# Tuning an antibody against a phosphotransferase EIIB domain

The target was a phosphotransferase system EIIB component type 2/3 domain-containing protein from Eubacteriales, and the binder was an antibody Fv. All structures and changes in binding described here came from computation, not experiment.

Target sequence: MLKIIVVCGMGLGSSHYISMNVIDILKSHEIHANVENCDLLSAFSKEGHIFIGADYFMEQLEDQPFKVCLDDLFDKEELEKKLLEAVDSFYESN

Starting design: VH: QVQLQQSGAEVKKPGESLKISCKGSGYSFTDFLLGWVRQMPGKGLEWMGIISPDEGSTRYSPSFQGQVTISADKSISTAYMQWSSLKASDTAMYYCARNPFEPYSSRGYSPSLVMDIWGQGTMVTVSS VL: DIQMTQSPSTLSASVGDRVTITCRASQSIKNYLAWYQQKPGKAPKLLIYQASTLQSGVPSRFSGSESGTEFTLTISSLQPDDFATYYCQQGRLIPFTFGQGTKLEIK

The two are predicted to dock like this:
Amino acid sequence: MLKIIVVCGMGLGSSHYISMNVIDILKSHEIHANVENCDLLSAFSKEGHIFIGADYFMEQLEDQPFKVCLDDLFDKEELEKKLLEAVDSFYESN
Amino acid sequence: QVQLQQSGAEVKKPGESLKISCKGSGYSFTDFLLGWVRQMPGKGLEWMGIISPDEGSTRYSPSFQGQVTISADKSISTAYMQWSSLKASDTAMYYCARNPFEPYSSRGYSPSLVMDIWGQGTMVTVSS
Amino acid sequence: DIQMTQSPSTLSASVGDRVTITCRASQSIKNYLAWYQQKPGKAPKLLIYQASTLQSGVPSRFSGSESGTEFTLTISSLQPDDFATYYCQQGRLIPFTFGQGTKLEIK
Repeated sequence: MLKIIVVCGMGLGSSHYISMNVIDILKSHEIHANVENCDLLSAFSKEGHIFIGADYFMEQLEDQPFKVCLDDLFDKEELEKKLLEAVDSFYESN
Repeated sequence: QVQLQQSGAEVKKPGESLKISCKGSGYSFTDFLLGWVRQMPGKGLEWMGIISPDEGSTRYSPSFQGQVTISADKSISTAYMQWSSLKASDTAMYYCARNPFEPYSSRGYSPSLVMDIWGQGTMVTVSS
Repeated sequence: DIQMTQSPSTLSASVGDRVTITCRASQSIKNYLAWYQQKPGKAPKLLIYQASTLQSGVPSRFSGSESGTEFTLTISSLQPDDFATYYCQQGRLIPFTFGQGTKLEIK
């Protein structure tokens, strides 16, 4: 089961927004995955296949090979493009 | 007014436990990270670790991992640093400081984790 | 971990002098660099963040600049209130390490 971790640095609101968009994109492309969210500091010990968040947060997670680095958290087109690329890259490598 | 008020000075003996506090006021405590800094007498600033008061998650400098425990009680806007067994080398000034994130924007996210508001410090003296 | 190397360790200067303090990062930190001022017995005070942005209430004689991994703090005309210890700190990667400090003394 593909496991996707959405990383937010503050509060629950922005991580919920990103998580809902991720779930919607996965549904519309018939991709089965577990989507979880956490704050940045928790993300250091989190296990997952793909990590999603702001570029600054993704840079902290040096050991994670599949990262979706977002420039604009409200840009759904950016999210969709980068998420699908990361999913394809994950399955091509595994 | 945004403030971090730290607990008072402590004089301890080696082997004793200690818990010092840092209380935030004038801002939304759970919207900011809180960092801890050590300054040994006559020495520079050392970054010890950081906590997310909302989730309680922490990250430590390698030099301090396993040496101290950082925690928070968000219901009273207070963070803590705790030693289970103090050493003479723990004699230092300990600061807490607030770490803001940049607001979310249409161009994405560009955090700048600076320490913008500092507590007044807690002097901890550990001697036989 | 990113090492921050500050120079000089001590700087003697007179009121009215232009002074420059340098901080070098062991790897790229983009513009995630802050400068702090600390006076004896006091908590550090944020002067500059994002390498060159002055914190509110900081006099305009303070400025910051960057070139690659080298960062400078400049005081254009030193005032008596500026004799203190100055620290840089990188904010790009946890742990957010400090430079070892520069003590600015009256000559």

Residues are numbered sequentially along each chain. In the starting model, heavy-chain CDR-H2 lay against target Asp39, Leu41 and Phe44, while CDR-H3 reached Ala54, Tyr56 and Phe57. The light chain met the target's Asp55, Tyr56, Glu59 and Gln60, and also touched Phe44. Each round made one or more substitutions in the running best.

## Round 1: light-chain Tyr32Ser

Light-chain Tyr32, in CDR-L1, rested against target Tyr56. Replacing it with serine appeared to compromise predicted binding, and the starting design stayed.

The variant could not be placed on the target with confidence. Serine is probably too small to replace the broad surface that one aromatic ring offers another.

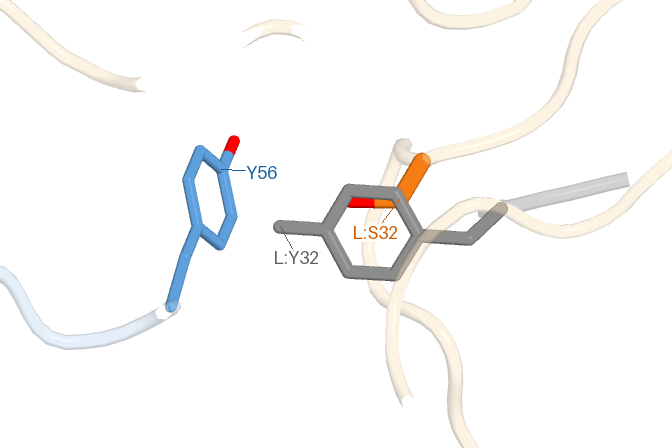
Light-chain Tyr32Ser beside target Tyr56, with the old side chain gray, the new one orange and the target's residues blue. Each close-up shows one of several predicted models, with close polar atoms joined by dashes; the text follows the consensus of the predictions, so the two can differ.

## Round 2: heavy-chain Phe32Tyr + Leu33Ala

These CDR-H1 residues only grazed the target, Phe32 at Met10 and Leu33 at Leu41. The modelled interface after both substitutions was plausibly more stable, and the variant became the running best.

Both new residues merely brushed target Met10. However, heavy-chain Ser52 now packed against target Leu41, and heavy-chain Glu55 hydrogen-bonded to Ser42 and the Asp39 backbone. The pair may have helped indirectly by letting CDR-H2 settle.

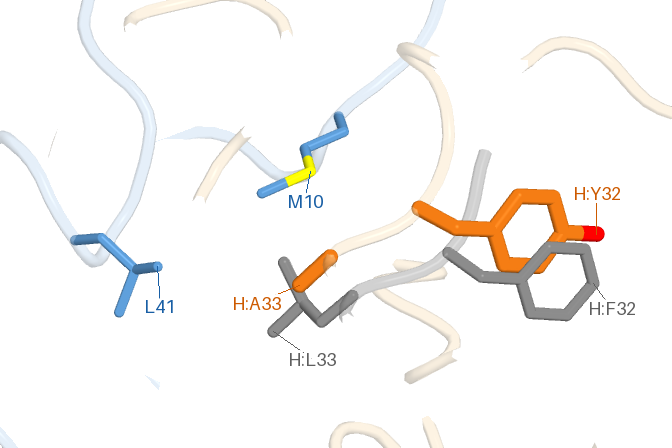
Heavy-chain Phe32Tyr + Leu33Ala near target Met10 and Leu41.

## Round 3: heavy-chain Ala33Val + Ile51Met + Leu113Thr + light-chain Ile94Phe

Heavy-chain Ala33 and Ile51 skimmed target Met10 and Leu41, respectively, and Leu113 leaned on Tyr56. Light-chain Ile94, in CDR-L3, packed against target Phe44 and made a backbone hydrogen bond to Gln60. Predicted binding weakened relative to the running best, so the set was dropped.

Light-chain Phe94 reached target Leu41 as well as Phe44 but lost the Gln60 bond, and CDR-H2 contacts shifted. The bulkier ring may have been a poor fit, though any of the four substitutions could have contributed.

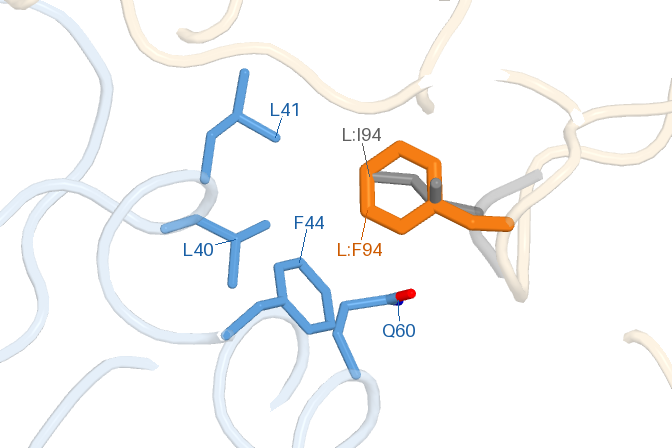
Light-chain Ile94Phe among target Leu40, Leu41, Phe44 and Gln60.

## Round 4: heavy-chain Ser52Asn + Glu55Ala + light-chain Tyr32Ser + Ile94Ser

Heavy-chain Ser52 and Glu55 both hydrogen-bonded to target Asp39, while light-chain Tyr32 and Ile94 covered Tyr56 and Phe44. In this variant, predicted recognition of the target was poorer than in the running best, which was retained.

Heavy-chain Asn52 kept an Asp39 bond, but Ala55 hardly reached the target, and the light-chain serines gave up the aromatic contacts. Tyr32Ser had already fared poorly alone, making it a likely contributor.

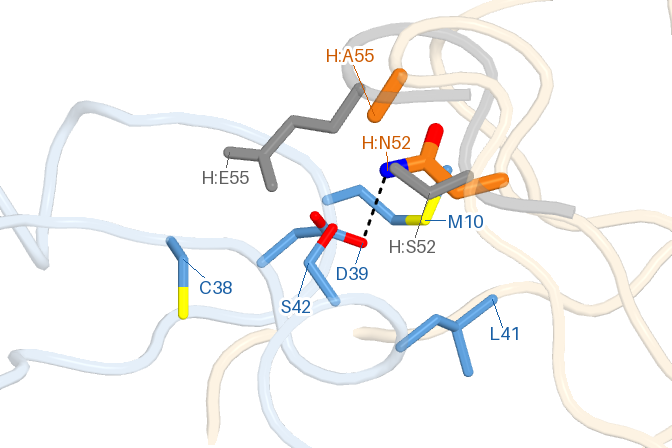
Heavy-chain Ser52Asn + Glu55Ala near target Met10, Asp39, Leu41 and Ser42.

## Round 5: light-chain Ile94Leu

Light-chain Ile94 sat against target Phe44, with its backbone bond to Gln60. When leucine was introduced, the predicted complex was about as tight as before, and isoleucine stayed.

Leucine preserved both interactions, suggesting that either medium-sized aliphatic side chain suits this spot.

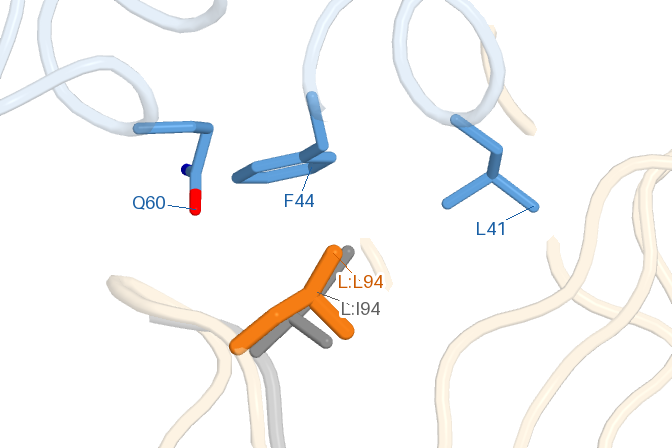
Light-chain Ile94Leu beside target Leu41, Phe44 and Gln60.

## Round 6: light-chain Lys30Phe

Light-chain Lys30, in CDR-L1, formed a salt bridge with target Glu59. Swapped into the running best, phenylalanine severely impaired predicted binding and was discarded.

No reliable bound arrangement emerged. The likely reason is that a neutral, hydrophobic ring cannot pair with the target's acidic Asp55 and Glu59.

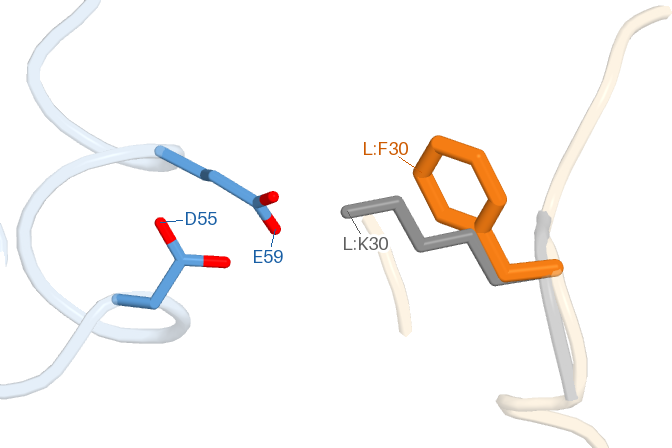
Light-chain Lys30Phe near target Asp55 and Glu59, with the variant laid onto the earlier design's pose.

## Round 7: heavy-chain Ser52Asn

Heavy-chain Ser52, in CDR-H2, touched target Met10 and Leu41 and hydrogen-bonded to Asp39. On its own, Ser52Asn appeared to boost predicted binding, and it was carried forward.

Asparagine kept the Met10 and Asp39 contacts. Heavy-chain Ser57 switched its hydrogen bond from target Ser42 to Asp39, while heavy-chain Glu55 lost its bonds. An amide may suit the carboxylate better, though the contacts alone do not explain the gain. Round 4 had evidently masked a useful substitution.

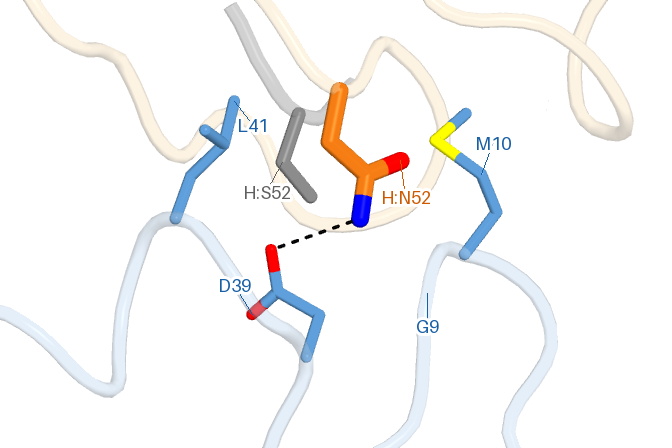
Heavy-chain Ser52Asn among target Gly9, Met10, Asp39 and Leu41.

## Round 8: light-chain Phe96Trp

Light-chain Phe96, in CDR-L3, made only glancing contact with target Tyr56. With tryptophan there, the modelled interface was plausibly as stable as before, so the running best stood.

Tryptophan, whose ring carries an NH, added a hydrogen bond to Tyr56. Such a bond can yield little if it merely replaces one to water.

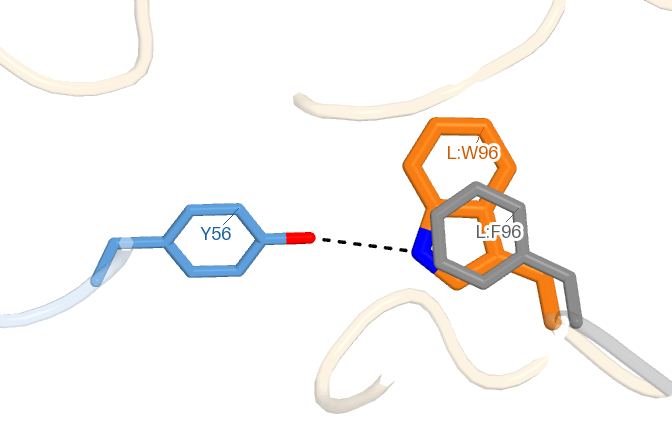
Light-chain Phe96Trp beside target Tyr56.

## Round 9: heavy-chain Ser57Phe

Heavy-chain Ser57 hydrogen-bonded to target Asp39 and nestled against Leu41 and Ser42. With phenylalanine, the prediction was for far weaker binding than the running best, and serine stayed.

The ring still touched Leu41 and Ser42, but the hydrogen bond vanished, as did heavy-chain Glu55's packing against Asp39. This position seems to need a small hydrogen-bond donor.

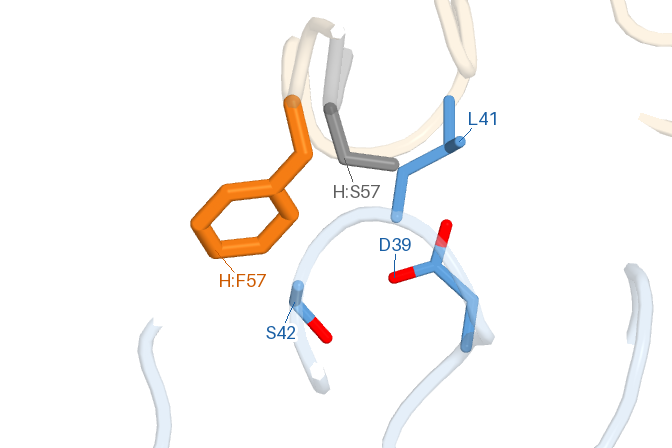
Heavy-chain Ser57Phe against target Asp39, Leu41 and Ser42.

## Round 10: heavy-chain Glu55Tyr + Tyr104Phe + Arg107Gly + Gly108Arg

Heavy-chain Glu55 lay close to the like-charged target Asp39. In CDR-H3, Tyr104 contacted target Ser14, Ala54 and Leu73, Arg107 grazed Asp71, and Gly108 shared a backbone hydrogen bond with Asp71. The variant's predicted recognition roughly equalled that of the running best, and it was not kept.

Tyr55 packed against target Leu12 and Asp39 without the charge conflict. Phe104 met target Ser14 and Phe74, and the loop's backbone bond now joined Gly107 to target Leu73. CDR-H3 apparently traded one set of contacts for another.

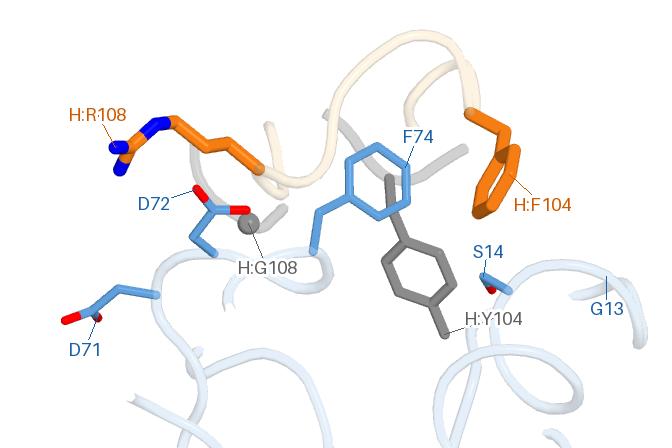
Heavy-chain Tyr104Phe + Gly108Arg near target Ser14, Asp71, Asp72 and Phe74, with the old binder laid onto the new pose.

## Round 11: heavy-chain Glu55Tyr + Ser106Gly

Heavy-chain Glu55 still faced target Asp39, and Ser106 skimmed Asp71 and Asp72. When both substitutions were introduced, the predicted complex was essentially no different, and neither was adopted.

Tyr55 again rested on Asp39, while Gly106 brushed target Phe74. Removing the like-charge pairing was apparently not enough in this combination.

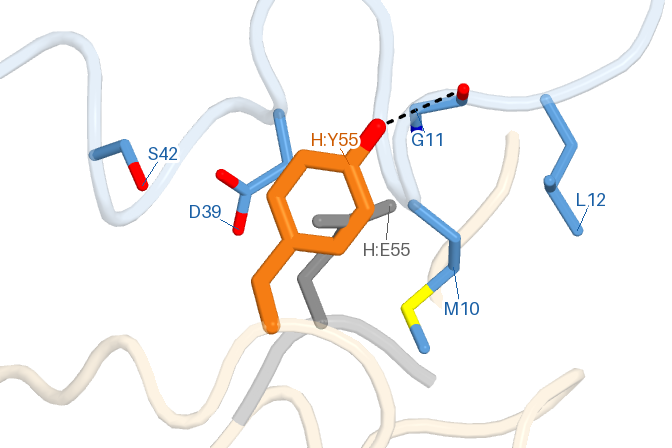
Heavy-chain Glu55Tyr near target Met10, Leu12, Asp39 and Ser42.

## Round 12: heavy-chain Thr58Ser + Tyr109Glu + light-chain Arg92Ser + Leu93Val

Heavy-chain Thr58 and Tyr109 lightly touched target Leu41 and Ala54, respectively. In CDR-L3, Arg92 formed a salt bridge with target Glu59, and Leu93 packed against Gln60. Swapped into the running best, the set greatly impaired predicted binding and was dropped.

Light-chain Ser92 kept a backbone bond to Gln60 but lost the salt bridge, Val93 made only faint contact, and heavy-chain Glu109 found no stable partner. Removing a positive charge and adding a negative one probably suited this acidic surface poorly, although neither was tested alone.

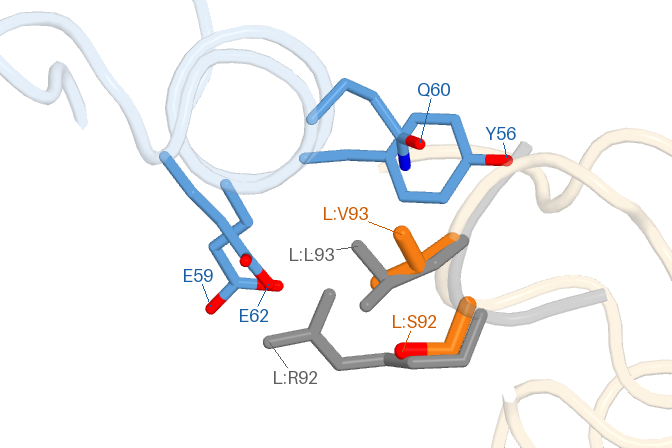
Light-chain Arg92Ser + Leu93Val near target Tyr56, Glu59, Gln60 and Glu62.

## Round 13: light-chain Leu93Lys + Ile94Leu

Light-chain Leu93 lay against target Gln60, and Ile94 contacted Phe44 and Gln60. The pair appeared neutral for predicted binding and was not carried forward.

Leu94 behaved as in round 5, while Lys93 exchanged the Gln60 packing for a salt bridge with target Glu62. That gain and loss may have cancelled.

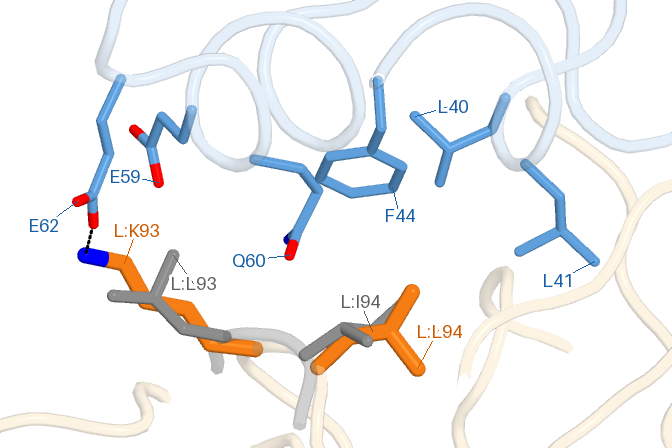
Light-chain Leu93Lys + Ile94Leu near target Phe44, Gln60 and Glu62.

## Round 14: heavy-chain Ser105Tyr + Gly108Tyr

Both CDR-H3 residues met target Asp71, Ser105 faintly and Gly108 through a backbone hydrogen bond. With the two tyrosines, the modelled interface was plausibly as stable as before, and the running best remained.

Tyr105 only grazed target Phe74, and Tyr108 made no lasting contact. Losing the Asp71 bond at no evident cost suggests that the loop tip contributed little.

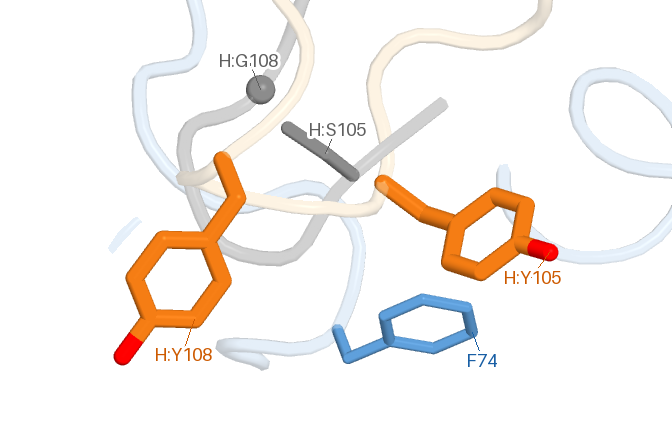
Heavy-chain Ser105Tyr + Gly108Tyr near target Phe74, with the old binder laid onto the new pose.

## Round 15: heavy-chain Ser57Glu + Phe101Leu + Leu113His + light-chain Tyr32Pro

Heavy-chain Ser57 bonded to target Asp39, and Phe101 covered Gly9 and Met10. Heavy-chain Leu113 and light-chain Tyr32 both packed against target Tyr56. Predicted binding fell far below that of the running best, and the set was discarded.

The model gave no dependable placement, so the blame cannot be divided. Glutamate would plausibly repel Asp39, and target Tyr56 had both of those packing partners replaced at once.

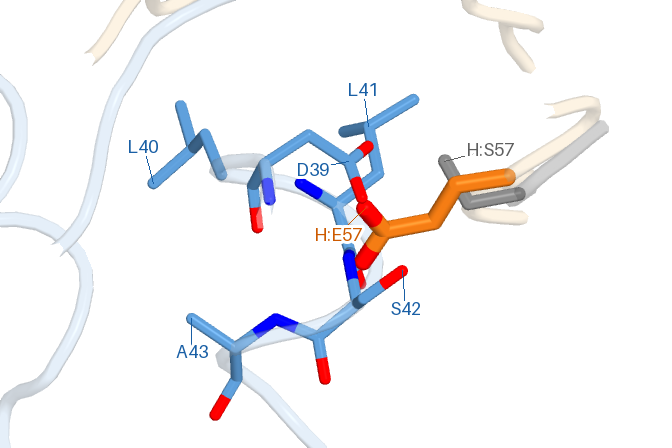
Heavy-chain Ser57Glu near target Asp39, Leu41 and Ser42, with the variant laid onto the earlier design's pose.

## Round 16: heavy-chain Glu55Tyr + Ser105Asp + Pro111Val + light-chain Phe96Trp

Heavy-chain Glu55 sat beside target Asp39, Ser105 brushed Asp71, and Pro111 had no consistent contact. Light-chain Phe96 grazed target Tyr56. In this variant, predicted recognition improved over the running best, and all four substitutions were kept.

Heavy-chain Tyr55 packed against Asp39, and light-chain Trp96 hydrogen-bonded to Tyr56. Asp105 and Val111 made no steady contact, yet heavy-chain Glu102 gained hydrogen bonds to the backbone of target Gly9 and Met10. CDR-H3 may have been reshaped, but no single substitution can take the credit: Trp96 alone and Tyr55 in other combinations had left predictions level.

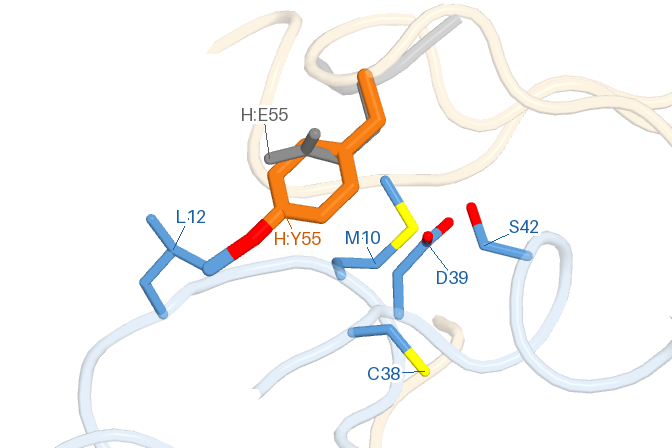
Heavy-chain Glu55Tyr near target Met10, Cys38, Asp39 and Ser42.

## The resulting design

The round 16 variant was the overall best, with a confidently modelled interface and far better predicted binding than the start. It carried heavy-chain Phe32Tyr + Leu33Ala + Ser52Asn + Glu55Tyr + Ser105Asp + Pro111Val and light-chain Phe96Trp.

Final design: VH: QVQLQQSGAEVKKPGESLKISCKGSGYSFTDYALGWVRQMPGKGLEWMGIINPDYGSTRYSPSFQGQVTISADKSISTAYMQWSSLKASDTAMYYCARNPFEPYDSRGYSVSLVMDIWGQGTMVTVSS VL: DIQMTQSPSTLSASVGDRVTITCRASQSIKNYLAWYQQKPGKAPKLLIYQASTLQSGVPSRFSGSESGTEFTLTISSLQPDDFATYYCQQGRLIPWTFGQGTKLEIK

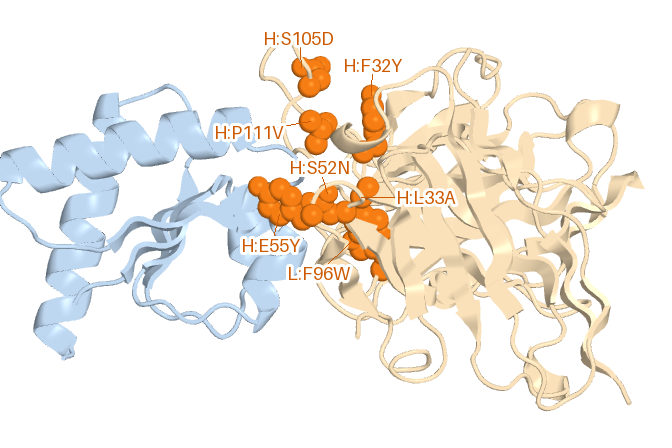
The whole final complex, with the target pale blue, the binder pale orange and side chains that differ from the start shown as orange spheres.

## What this target wants

Around target Asp39, the predictions favor compact, neutral hydrogen-bond donors: heavy-chain Asn52 and Ser57. At the acidic Asp55 and Glu59 patch, they favor a positive charge at light-chain Lys30 and probably Arg92.

They also favor keeping target Tyr56 covered by aromatic light-chain Tyr32, supported by heavy-chain Leu113, and meeting target Phe44 with isoleucine or leucine at light-chain 94. In the best model, heavy-chain Phe101 and Glu102 engaged the target's Gly9 and Met10 loop, though their contributions were never isolated. Heavy-chain positions 104 to 108 tolerated considerable variety.

The predictions argue against shrinking light-chain Tyr32, giving up the salt bridges to target Glu59, and putting a bulky or, probably, acidic side chain at heavy-chain 57.